The binder covers a surface of the target where two helical patches flank an exposed loop. One patch is polar and rich in serine and asparagine, the other presents a leucine, and the loop carries consecutive glutamine, tyrosine and proline residues. The target is a ribosomal protein eL8/eL30/eS12/Gadd45 domain-containing protein from unclassified Candidatus Altiarchaeales, and the binder is a 94-residue minibinder. All structures and changes in binding are computed, not measured.

Target sequence: MKKLTKNLDIMLKTGEALMGSNSVMKRLLTGKAKLVLFTENCPDDIKERVVYYSRLAKTPCHEIKASSLELGSMCKTQYPVSVMAIINQGDSEITELFK

Starting binder sequence: SEEEAKELIELVRKLAEKQNKKHILKQLDDPLFKEFLELNKEFALKAIKEKGITSAQELIDEAHKKKGLDPDDEGFQFIAIVLQAIAQILFGEQ

Folding the sequences together gives this model.
Amino acid sequence: MKKLTKNLDIMLKTGEALMGSNSVMKRLLTGKAKLVLFTENCPDDIKERVVYYSRLAKTPCHEIKASSLELGSMCKTQYPVSVMAIINQGDSEITELFK
Amino acid sequence: SEEEAKELIELVRKLAEKQNKKHILKQLDDPLFKEFLELNKEFALKAIKEKGITSAQELIDEAHKKKGLDPDDEGFQFIAIVLQAIAQILFGEQ
């Protein structure tokens, strides 16, 4: 979790991400992402759709050991985040954490 | 204060129940929830002071503009309910 938090901080400062299940699914349908992350408490129906669309888009997709409040806190948002997509990792090594 | 935080949490609970937002109801007991309430309160107070905002809808619109959230995403749903609760305390809205 400490390495994930560090890499998220670098990625958000030097790269680009989308946050939110609907935003991520729209991106997967019309574009490419480098990595999709979802939380332990992501609702099952959302999780299934995210996994399915990530597979169709050939985008790596991983569950992280965190709640949506924890992921939101790591990303320094004012709201919980259940699903996020890394569009551009910037100077981070975030994709290396989920080979 | 503790009493103010408790009042705000209860208003969030009532609003989430009324709007059937089960994902927010599940988050009320998480220790991190209070941190998100405080961050949203700071946002609201700043927006009121700097832009003269006087209603829940204006606060929600300001958050939407600054955060660029999709209205259908759970993050927007969270902010909307929390800011509505904050507005009820600050403005006495019904």
């Amino acid at each position: 979790m400490k390495k994930l938090t560090k890499n998220l901080d670098i990625m958000l400062k030097t790269g680009e991400a989308l946050m939110g299940s609907n935003s991520v699914m729209k991106r997967l349908l019309t574009g490419k992402a480098k990595l999709v992350l979802f939380t332990e408490n992501c609702p099952d129906d959302i999780k299934e759709r995210v996994v399915y669309y990530s597979r169709l888009a050939k985008t790596p997709c991983h569950e992280i050991k965190a709640s949506s409040l924890e992921l939101g806190s790591m990303c320094k948002t004012q709201y919980p985040v259940s699903v996020m997509a890394i569009i551009n990792q910037g100077d981070s090594e975030i994709t290396e954490l989920f080979k | 204060s503790e009493e103010e935080a408790k009042e705000l949490i209860e208003l969030v609970r009532k609003l989430a129940e009324k709007q059937n937002k089960k994902h927010i109801l599940k988050q009320l007991d998480d220790p991190l929830f209070k941190e998100f309430l405080e961050l949203n309160k700071e946002f609201a107070l700043k927006a009121i002071k700097e832009k003269g905002i006087t209603s829940a809808q204006e606060l929600i619109d300001e958050a939407h503009k600054k955060k660029g959230l999709d209205p259908d995403d759970e993050g927007f749903q969270f902010i909307a309910i929390v800011l509505q609760a904050i507005a009820q305390i600050l403005f006495g809205e019904q």

Each step mutates the best design so far, initially the starting binder, and is compared with it. Residues belong to the binder unless assigned to the target.

## Step 1

The p.Phe36His substitution reduces predicted affinity for the target. Phe36, in helix 3, packs against target Leu69, Gly72, Ser73, Gln78 and Tyr79. Histidine keeps these contacts except Ser73 and adds hydrogen bonds to the backbone of target Leu69 and Tyr79. The new bonds apparently do not repay the cost of burying a smaller, more polar ring.

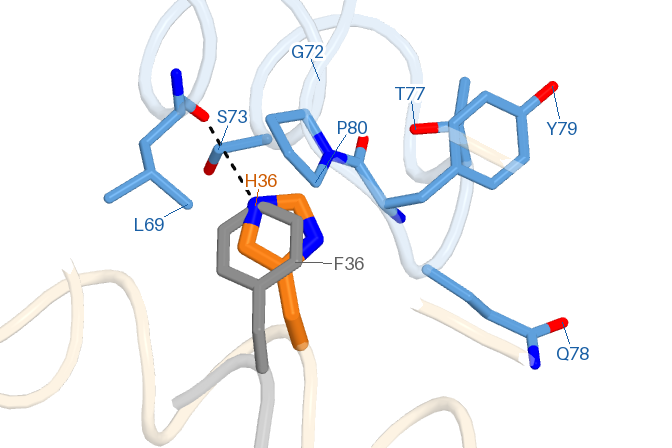
Close-up of p.Phe36His near target Leu69, Gln78 and Tyr79, with the old side chain gray, the new one orange and target residues blue. Throughout, dashed lines are the polar contacts of just the one model drawn; the text counts only contacts that most of the models share.

## Step 2

In this binder, p.Asp30Val + p.Phe43Asn + p.Asp72Asn reduces modelled binding. Val30, in a loop, still rests on target Leu69. Asn43 in helix 3 hydrogen-bonds to target Gln78, which phenylalanine only grazes, and Asn72 in a later loop packs more closely on target Asn22. Nearby packing increases, but Asn40 loses its bond to the target Gln78 side chain. No single mutation can be held responsible.

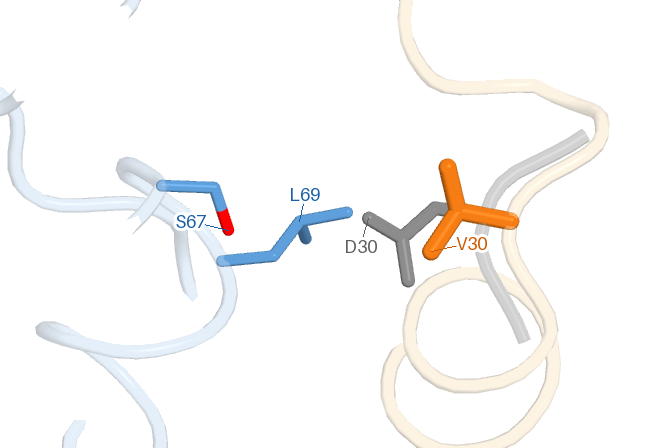
Close-up of p.Asp30Val with target Ser67 and Leu69.

## Step 3

For p.Ile79Ser, predicted binding moves neither up nor down appreciably. Ile79 in helix 5 packs against target Tyr79, which the short serine scarcely reaches, while the Asp72 backbone gains a hydrogen bond to target Asn22. The isoleucine contact may be minor, or the new bond may offset its loss.

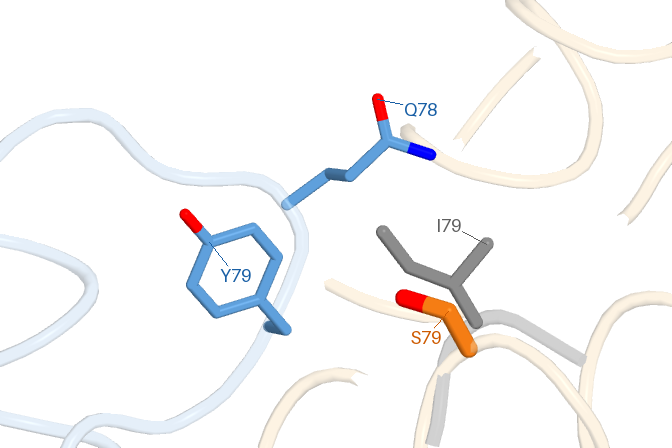
Close-up of p.Ile79Ser with target Gln78 and Tyr79.

## Step 4

With p.Glu74Thr in place, computed binding is about the same as for the best design so far. Glu74 in helix 5 hydrogen-bonds to target Ser21 and Ser82, whereas threonine makes no lasting contact, and Asp73 stops packing on target Asn22. Such bonds may give little net benefit, since water can satisfy the same groups.

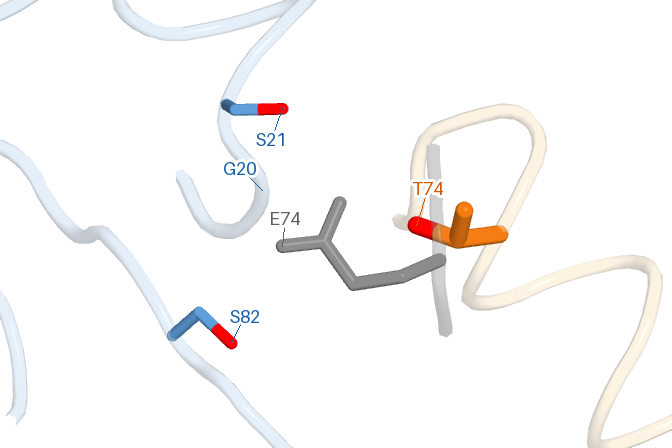
Close-up of p.Glu74Thr with target Gly20, Ser21 and Ser82.

## Step 5

The p.Phe36Trp mutation is predicted to be affinity-reducing. Tryptophan packs against the same target residues as phenylalanine, but Asn40, one helical turn away, loses its bond to the target Gln78 side chain. The larger ring may fit less well. Together with the histidine result, this suggests that aromatic character alone is insufficient here.

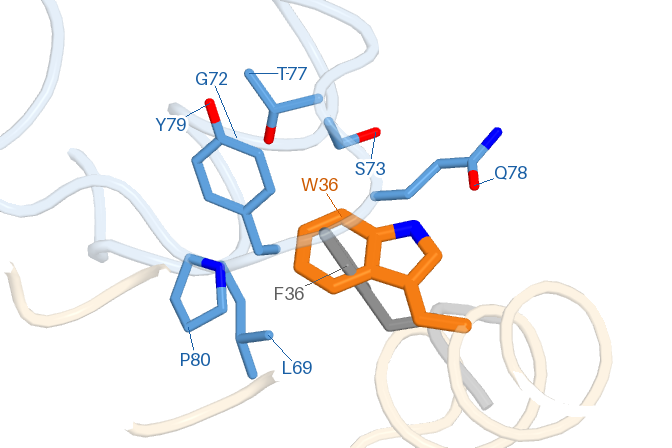
Close-up of p.Phe36Trp with target Leu69, Gly72, Ser73, Gln78 and Tyr79.

## Step 6

Introducing p.Asp73Glu leaves predicted affinity essentially unchanged. Asp73, in the loop before helix 5, packs on target Gly20 and Asn22 and hydrogen-bonds to target Ser23 and the backbone of target Ser21 and Asn22. The longer glutamate holds none of these contacts steadily, although Glu74 gains a bond to target Ser68 and packing on target Pro80. These gains, or the retained negative charge, may compensate.

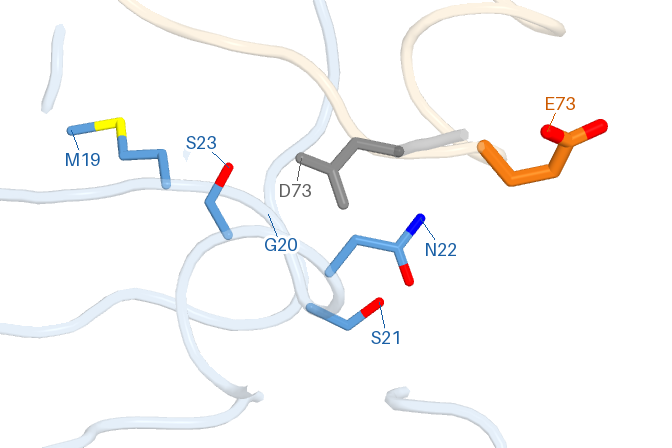
Close-up of p.Asp73Glu with target Gly20, Ser21, Asn22 and Ser23.

## Step 7

The p.Phe33Val substitution enhances predicted affinity and is carried forward. Phe33 in helix 3 has no persistent target contact, and valine only brushes target Leu69. Elsewhere, Phe36 reaches target Thr77 and the Asp72 backbone bonds to target Asn22, while Asp70 stops packing on that asparagine. The direct contact explains little, but removing bulk may let neighbouring residues settle against the target.

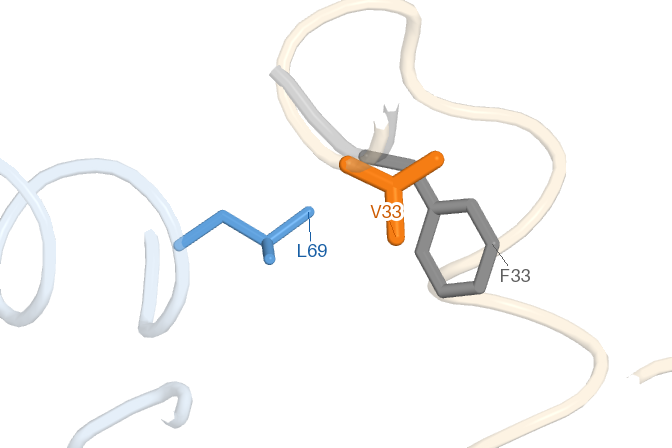
Close-up of p.Phe33Val with target Leu69.

## Step 8

In this binder, p.Leu32Phe + p.Phe36Met + p.Phe43Ala weakens computed binding. Phe32 in helix 3 keeps the leucine's contacts with target Leu69 and Glu70. Met36 no longer reaches target Ser73 or Thr77, and Ala43 gives up most of the packing that Phe43 now makes on target Gln78. Leu39 also leaves that glutamine. Thinner coverage by helix 3 is a plausible cause, though the mutations are not separated.

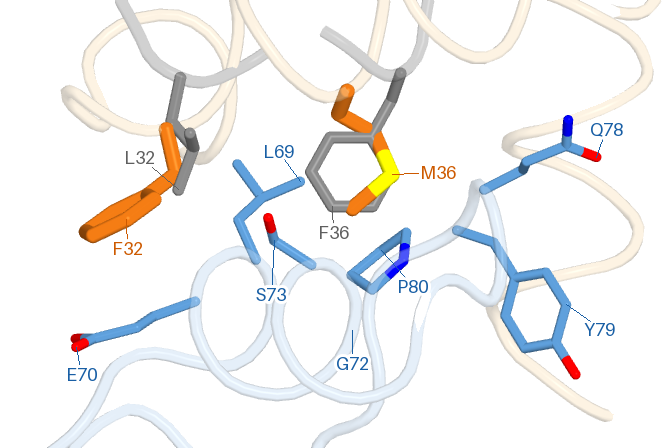
Close-up of p.Phe36Met + p.Leu32Phe with target Leu69, Glu70, Ser73, Gln78 and Tyr79.

## Step 9

For p.His23Phe, predicted binding moves upward, and the mutation is retained. His23 in helix 2 makes no consistent contact, whereas phenylalanine packs on target Pro43 and Pro80. Proline rings offer apolar faces that suit an aromatic partner, which probably accounts for the gain. Asp70 also engages target Asn22, while hydrogen bonds from Gln27 to target Ser68 and from Glu35 to target Ser73 disappear.

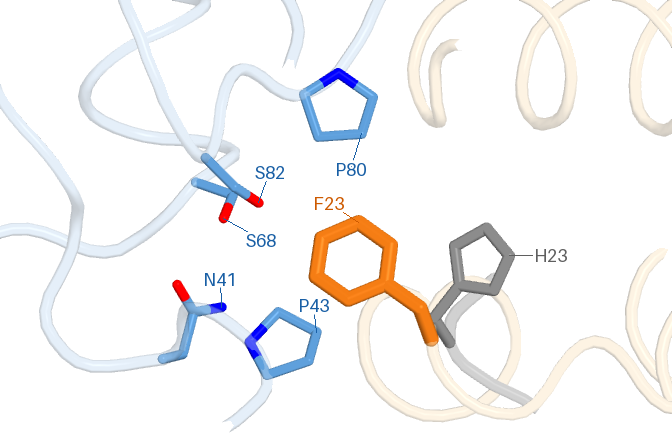
Close-up of p.His23Phe with target Pro43, Ser68 and Pro80.

## Step 10

With p.Phe23Leu + p.Phe36Ile + p.Phe78Met in place, modelled binding is far weaker than for the best design so far. Leu23 loses both target prolines, Ile36 loses target Gly72 and Ser73, and Met78 in helix 5 keeps target Pro80 but loses target Tyr79. The Gln27 and Glu35 hydrogen bonds return without rescuing the design. All the replacements are hydrophobic, so the collective loss probably reflects the size and flat shape of the missing rings.

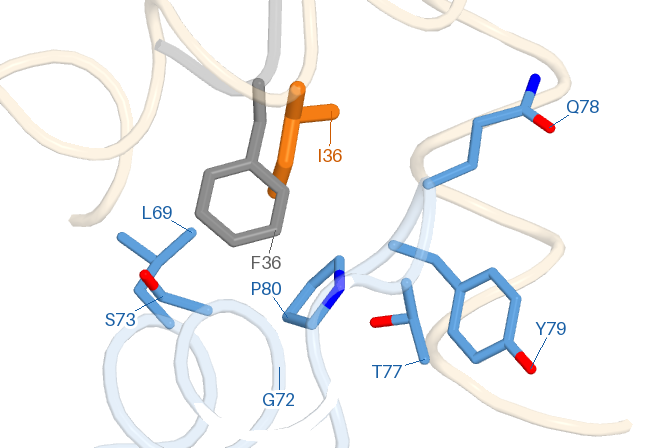
Close-up of p.Phe36Ile with target Leu69, Gly72, Ser73, Gln78 and Tyr79.

## Step 11

The p.Asp73Asn mutation is affinity-reducing in the prediction. Aspartate hydrogen-bonds to the backbone of target Ser21, Asn22 and Ser23 and to the side chain of that last serine. Asparagine trades this network for a bond to the backbone of target Met19. Because glutamate loses the network without a clear penalty in step 6, albeit in an earlier design, negative charge may matter more than the exact bonds. A carboxylate generally suits the exposed backbone NH groups at the start of a helix.

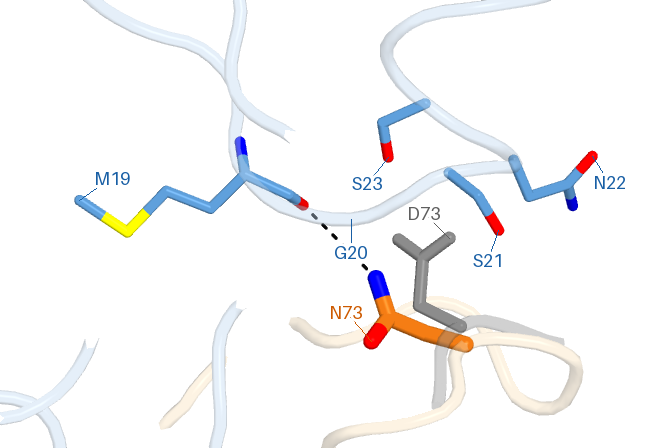
Close-up of p.Asp73Asn with target Met19, Ser21, Asn22 and Ser23.

## Step 12

Introducing p.Glu3Ala keeps predicted affinity about level. Position 3 lies in helix 1, and neither side chain engages the target, consistent with a site remote from the interface.

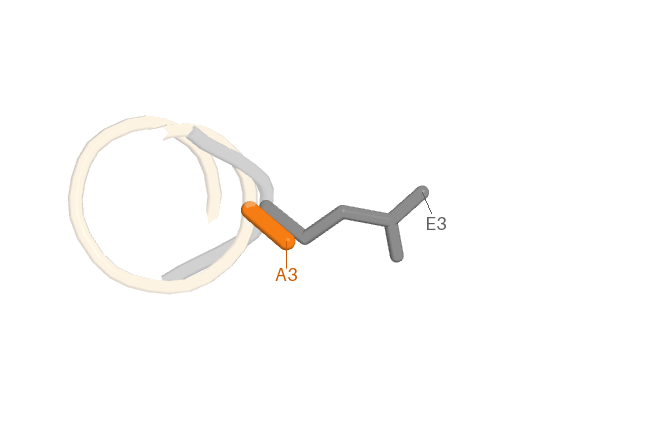
Close-up of p.Glu3Ala, with no target residue near enough to be drawn.

## Step 13

The p.Phe78Asn substitution sharply reduces predicted affinity. Phe78 packs on target Tyr79 and Pro80, but the variant cannot be placed on the target with confidence, so its contacts are unknown. A small polar amide is probably a poor substitute against these rings, and it may also disturb the binder's own packing.

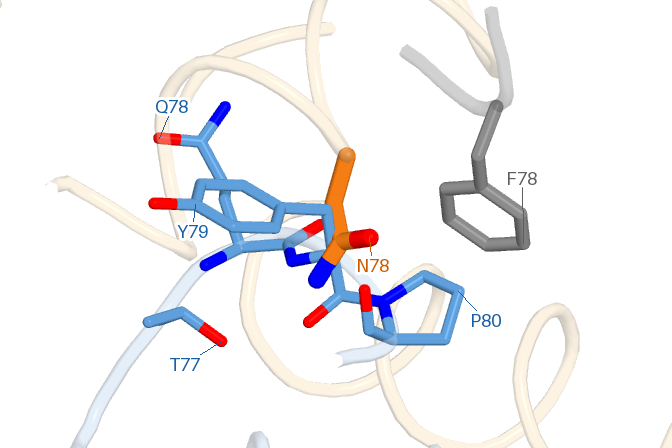
Close-up of p.Phe78Asn, with the variant laid onto the earlier design's pose, near target Tyr79 and Pro80.

## Step 14

In this binder, p.Asp70Ser + p.Asp73Asn + p.Ile79Asn greatly reduces computed binding. Asp70, in the same loop as Asp73, bonds to target Asn22 and forms a salt bridge with target Lys26, and serine does neither. Asn73 makes only glancing contacts, while Asn79 still packs on target Tyr79. Lys67 also loses its bond to target Gln78. The drop exceeds that for p.Asp73Asn alone, possibly because the loop loses further negative charge, although position 79 may contribute.

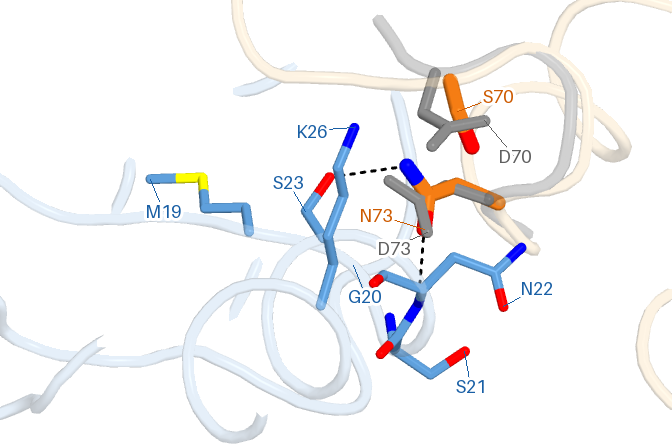
Close-up of p.Asp73Asn + p.Asp70Ser with target Ser21, Asn22, Ser23 and Lys26.

## Step 15

For p.Ala47Val, predicted binding shows no clear shift. Neither residue at this helix 3 position contacts the target steadily. Asn40 loses its bond to the target Gln78 side chain as the Leu39 backbone gains one to that residue, so the exchange may be roughly even.

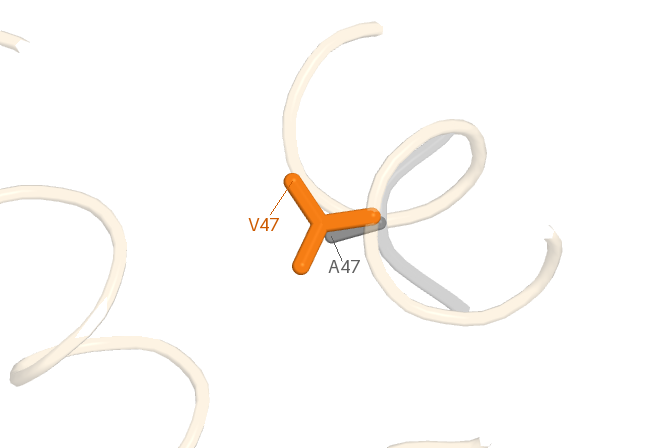
Close-up of p.Ala47Val, with no target residue within drawing range.

## Step 16

With p.Glu17Lys + p.Ile24Val + p.Lys67Phe in place, predicted binding is stronger than for the best design so far, and all three mutations are kept. Positions 17 in helix 1 and 24 in helix 2 have no stable target contact before or after. In helix 4, Phe67 replaces the lysine's hydrogen bond to target Gln78 with packing on target Gln78 and Tyr79, while Gln27 leaves target Leu69. The added aromatic packing is the most visible explanation, but no variant isolates it.

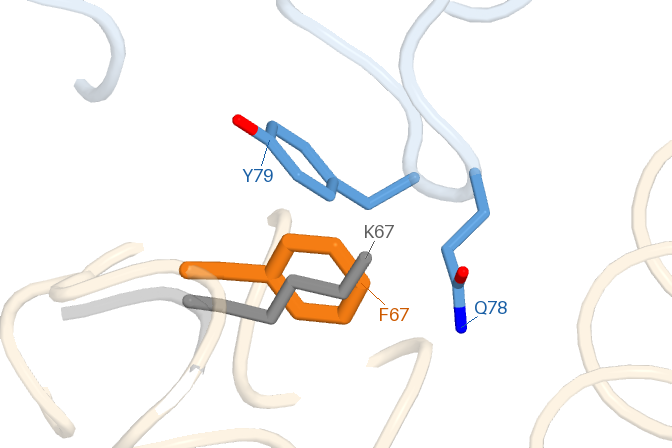
Close-up of p.Lys67Phe with target Gln78 and Tyr79.

## Step 17

The p.Leu37Val mutation is predicted to be affinity-neutral. Although it adjoins Phe36 in helix 3, position 37 makes no sustained target contact with either side chain. Phe43 stops packing on target Gln78 at no evident cost.

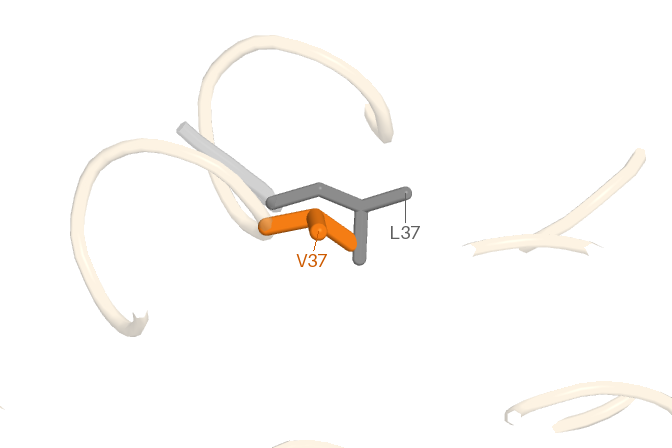
Close-up of p.Leu37Val, with no target residue close enough to appear.

## Step 18

Introducing p.Leu32Ile + p.Phe36Lys + p.Asn40Gln lowers predicted affinity. Ile32 preserves packing on target Leu69 and Glu70, and Gln40 keeps the hydrogen bonds to target Gln78 but not the packing. Lys36 bonds to target Ser73 and the backbone of target Thr77, yet loses target Gly72 and Tyr79. As with histidine, polar bonds at position 36 seem a poor exchange for the phenyl ring, though the accompanying mutations may share the cost.

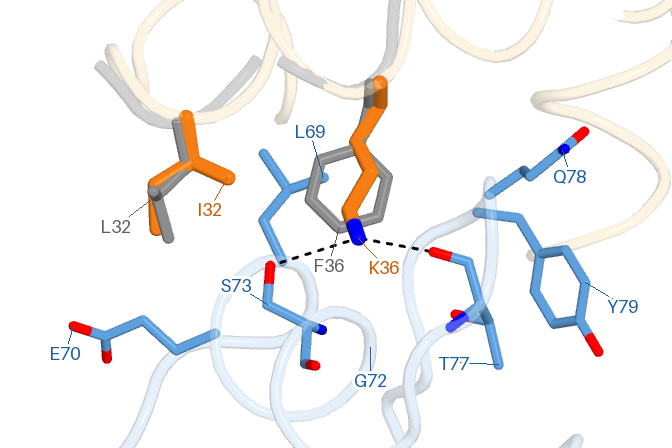
Close-up of p.Phe36Lys + p.Leu32Ile with target Leu69, Glu70, Ser73, Thr77 and Tyr79.

## The resulting design

The best design overall comes from step 16 and carries p.Glu17Lys + p.Ile24Val + p.Lys67Phe on top of p.Phe33Val and p.His23Phe. It is predicted to bind far better than the starting binder, and its interface is modelled with confidence.

Final binder sequence: SEEEAKELIELVRKLAKKQNKKFVLKQLDDPLVKEFLELNKEFALKAIKEKGITSAQELIDEAHKKFGLDPDDEGFQFIAIVLQAIAQILFGEQ

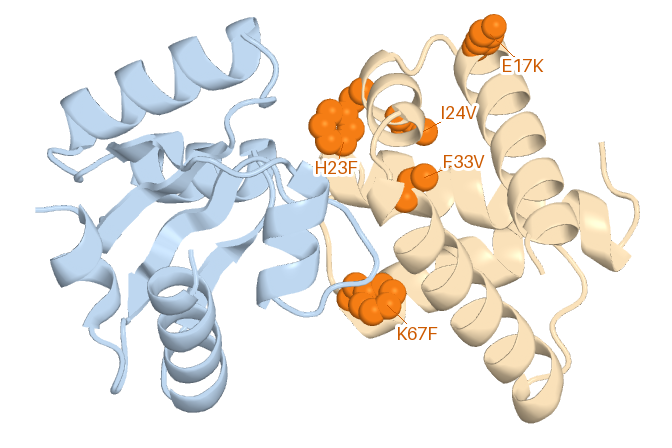
The whole final complex, with the target pale blue, the binder pale orange and side chains that differ from the start shown as orange spheres.

## What the target wants from a binder

The predictions favor aromatic packing around the target's Gln78, Tyr79 and Pro80 loop. Phe36 bridges that loop and the target helix bearing Leu69, Phe78 rests on target Pro80, and Phe23 covers target Pro43 and Pro80. Phe67 against target Gln78 and Tyr79 fits the pattern, although its support comes only from a combined change. Beside this cluster, valine is preferred to phenylalanine at position 33.

At the polar patch, the predictions favor an acidic side chain at position 73, facing target Ser21 to Ser23, and probably Asp70 opposite target Lys26. Positions 74 and 79 tolerate the smaller polar residues tried singly, and positions 3, 37 and 47 accept the changes tested.

The changes to avoid are neutralizing Asp73, placing a small polar residue at position 78, and replacing Phe36, since every variant lacking it is predicted to bind less well. Extra hydrogen bonds do not appear to make up for lost phenylalanine packing on this surface.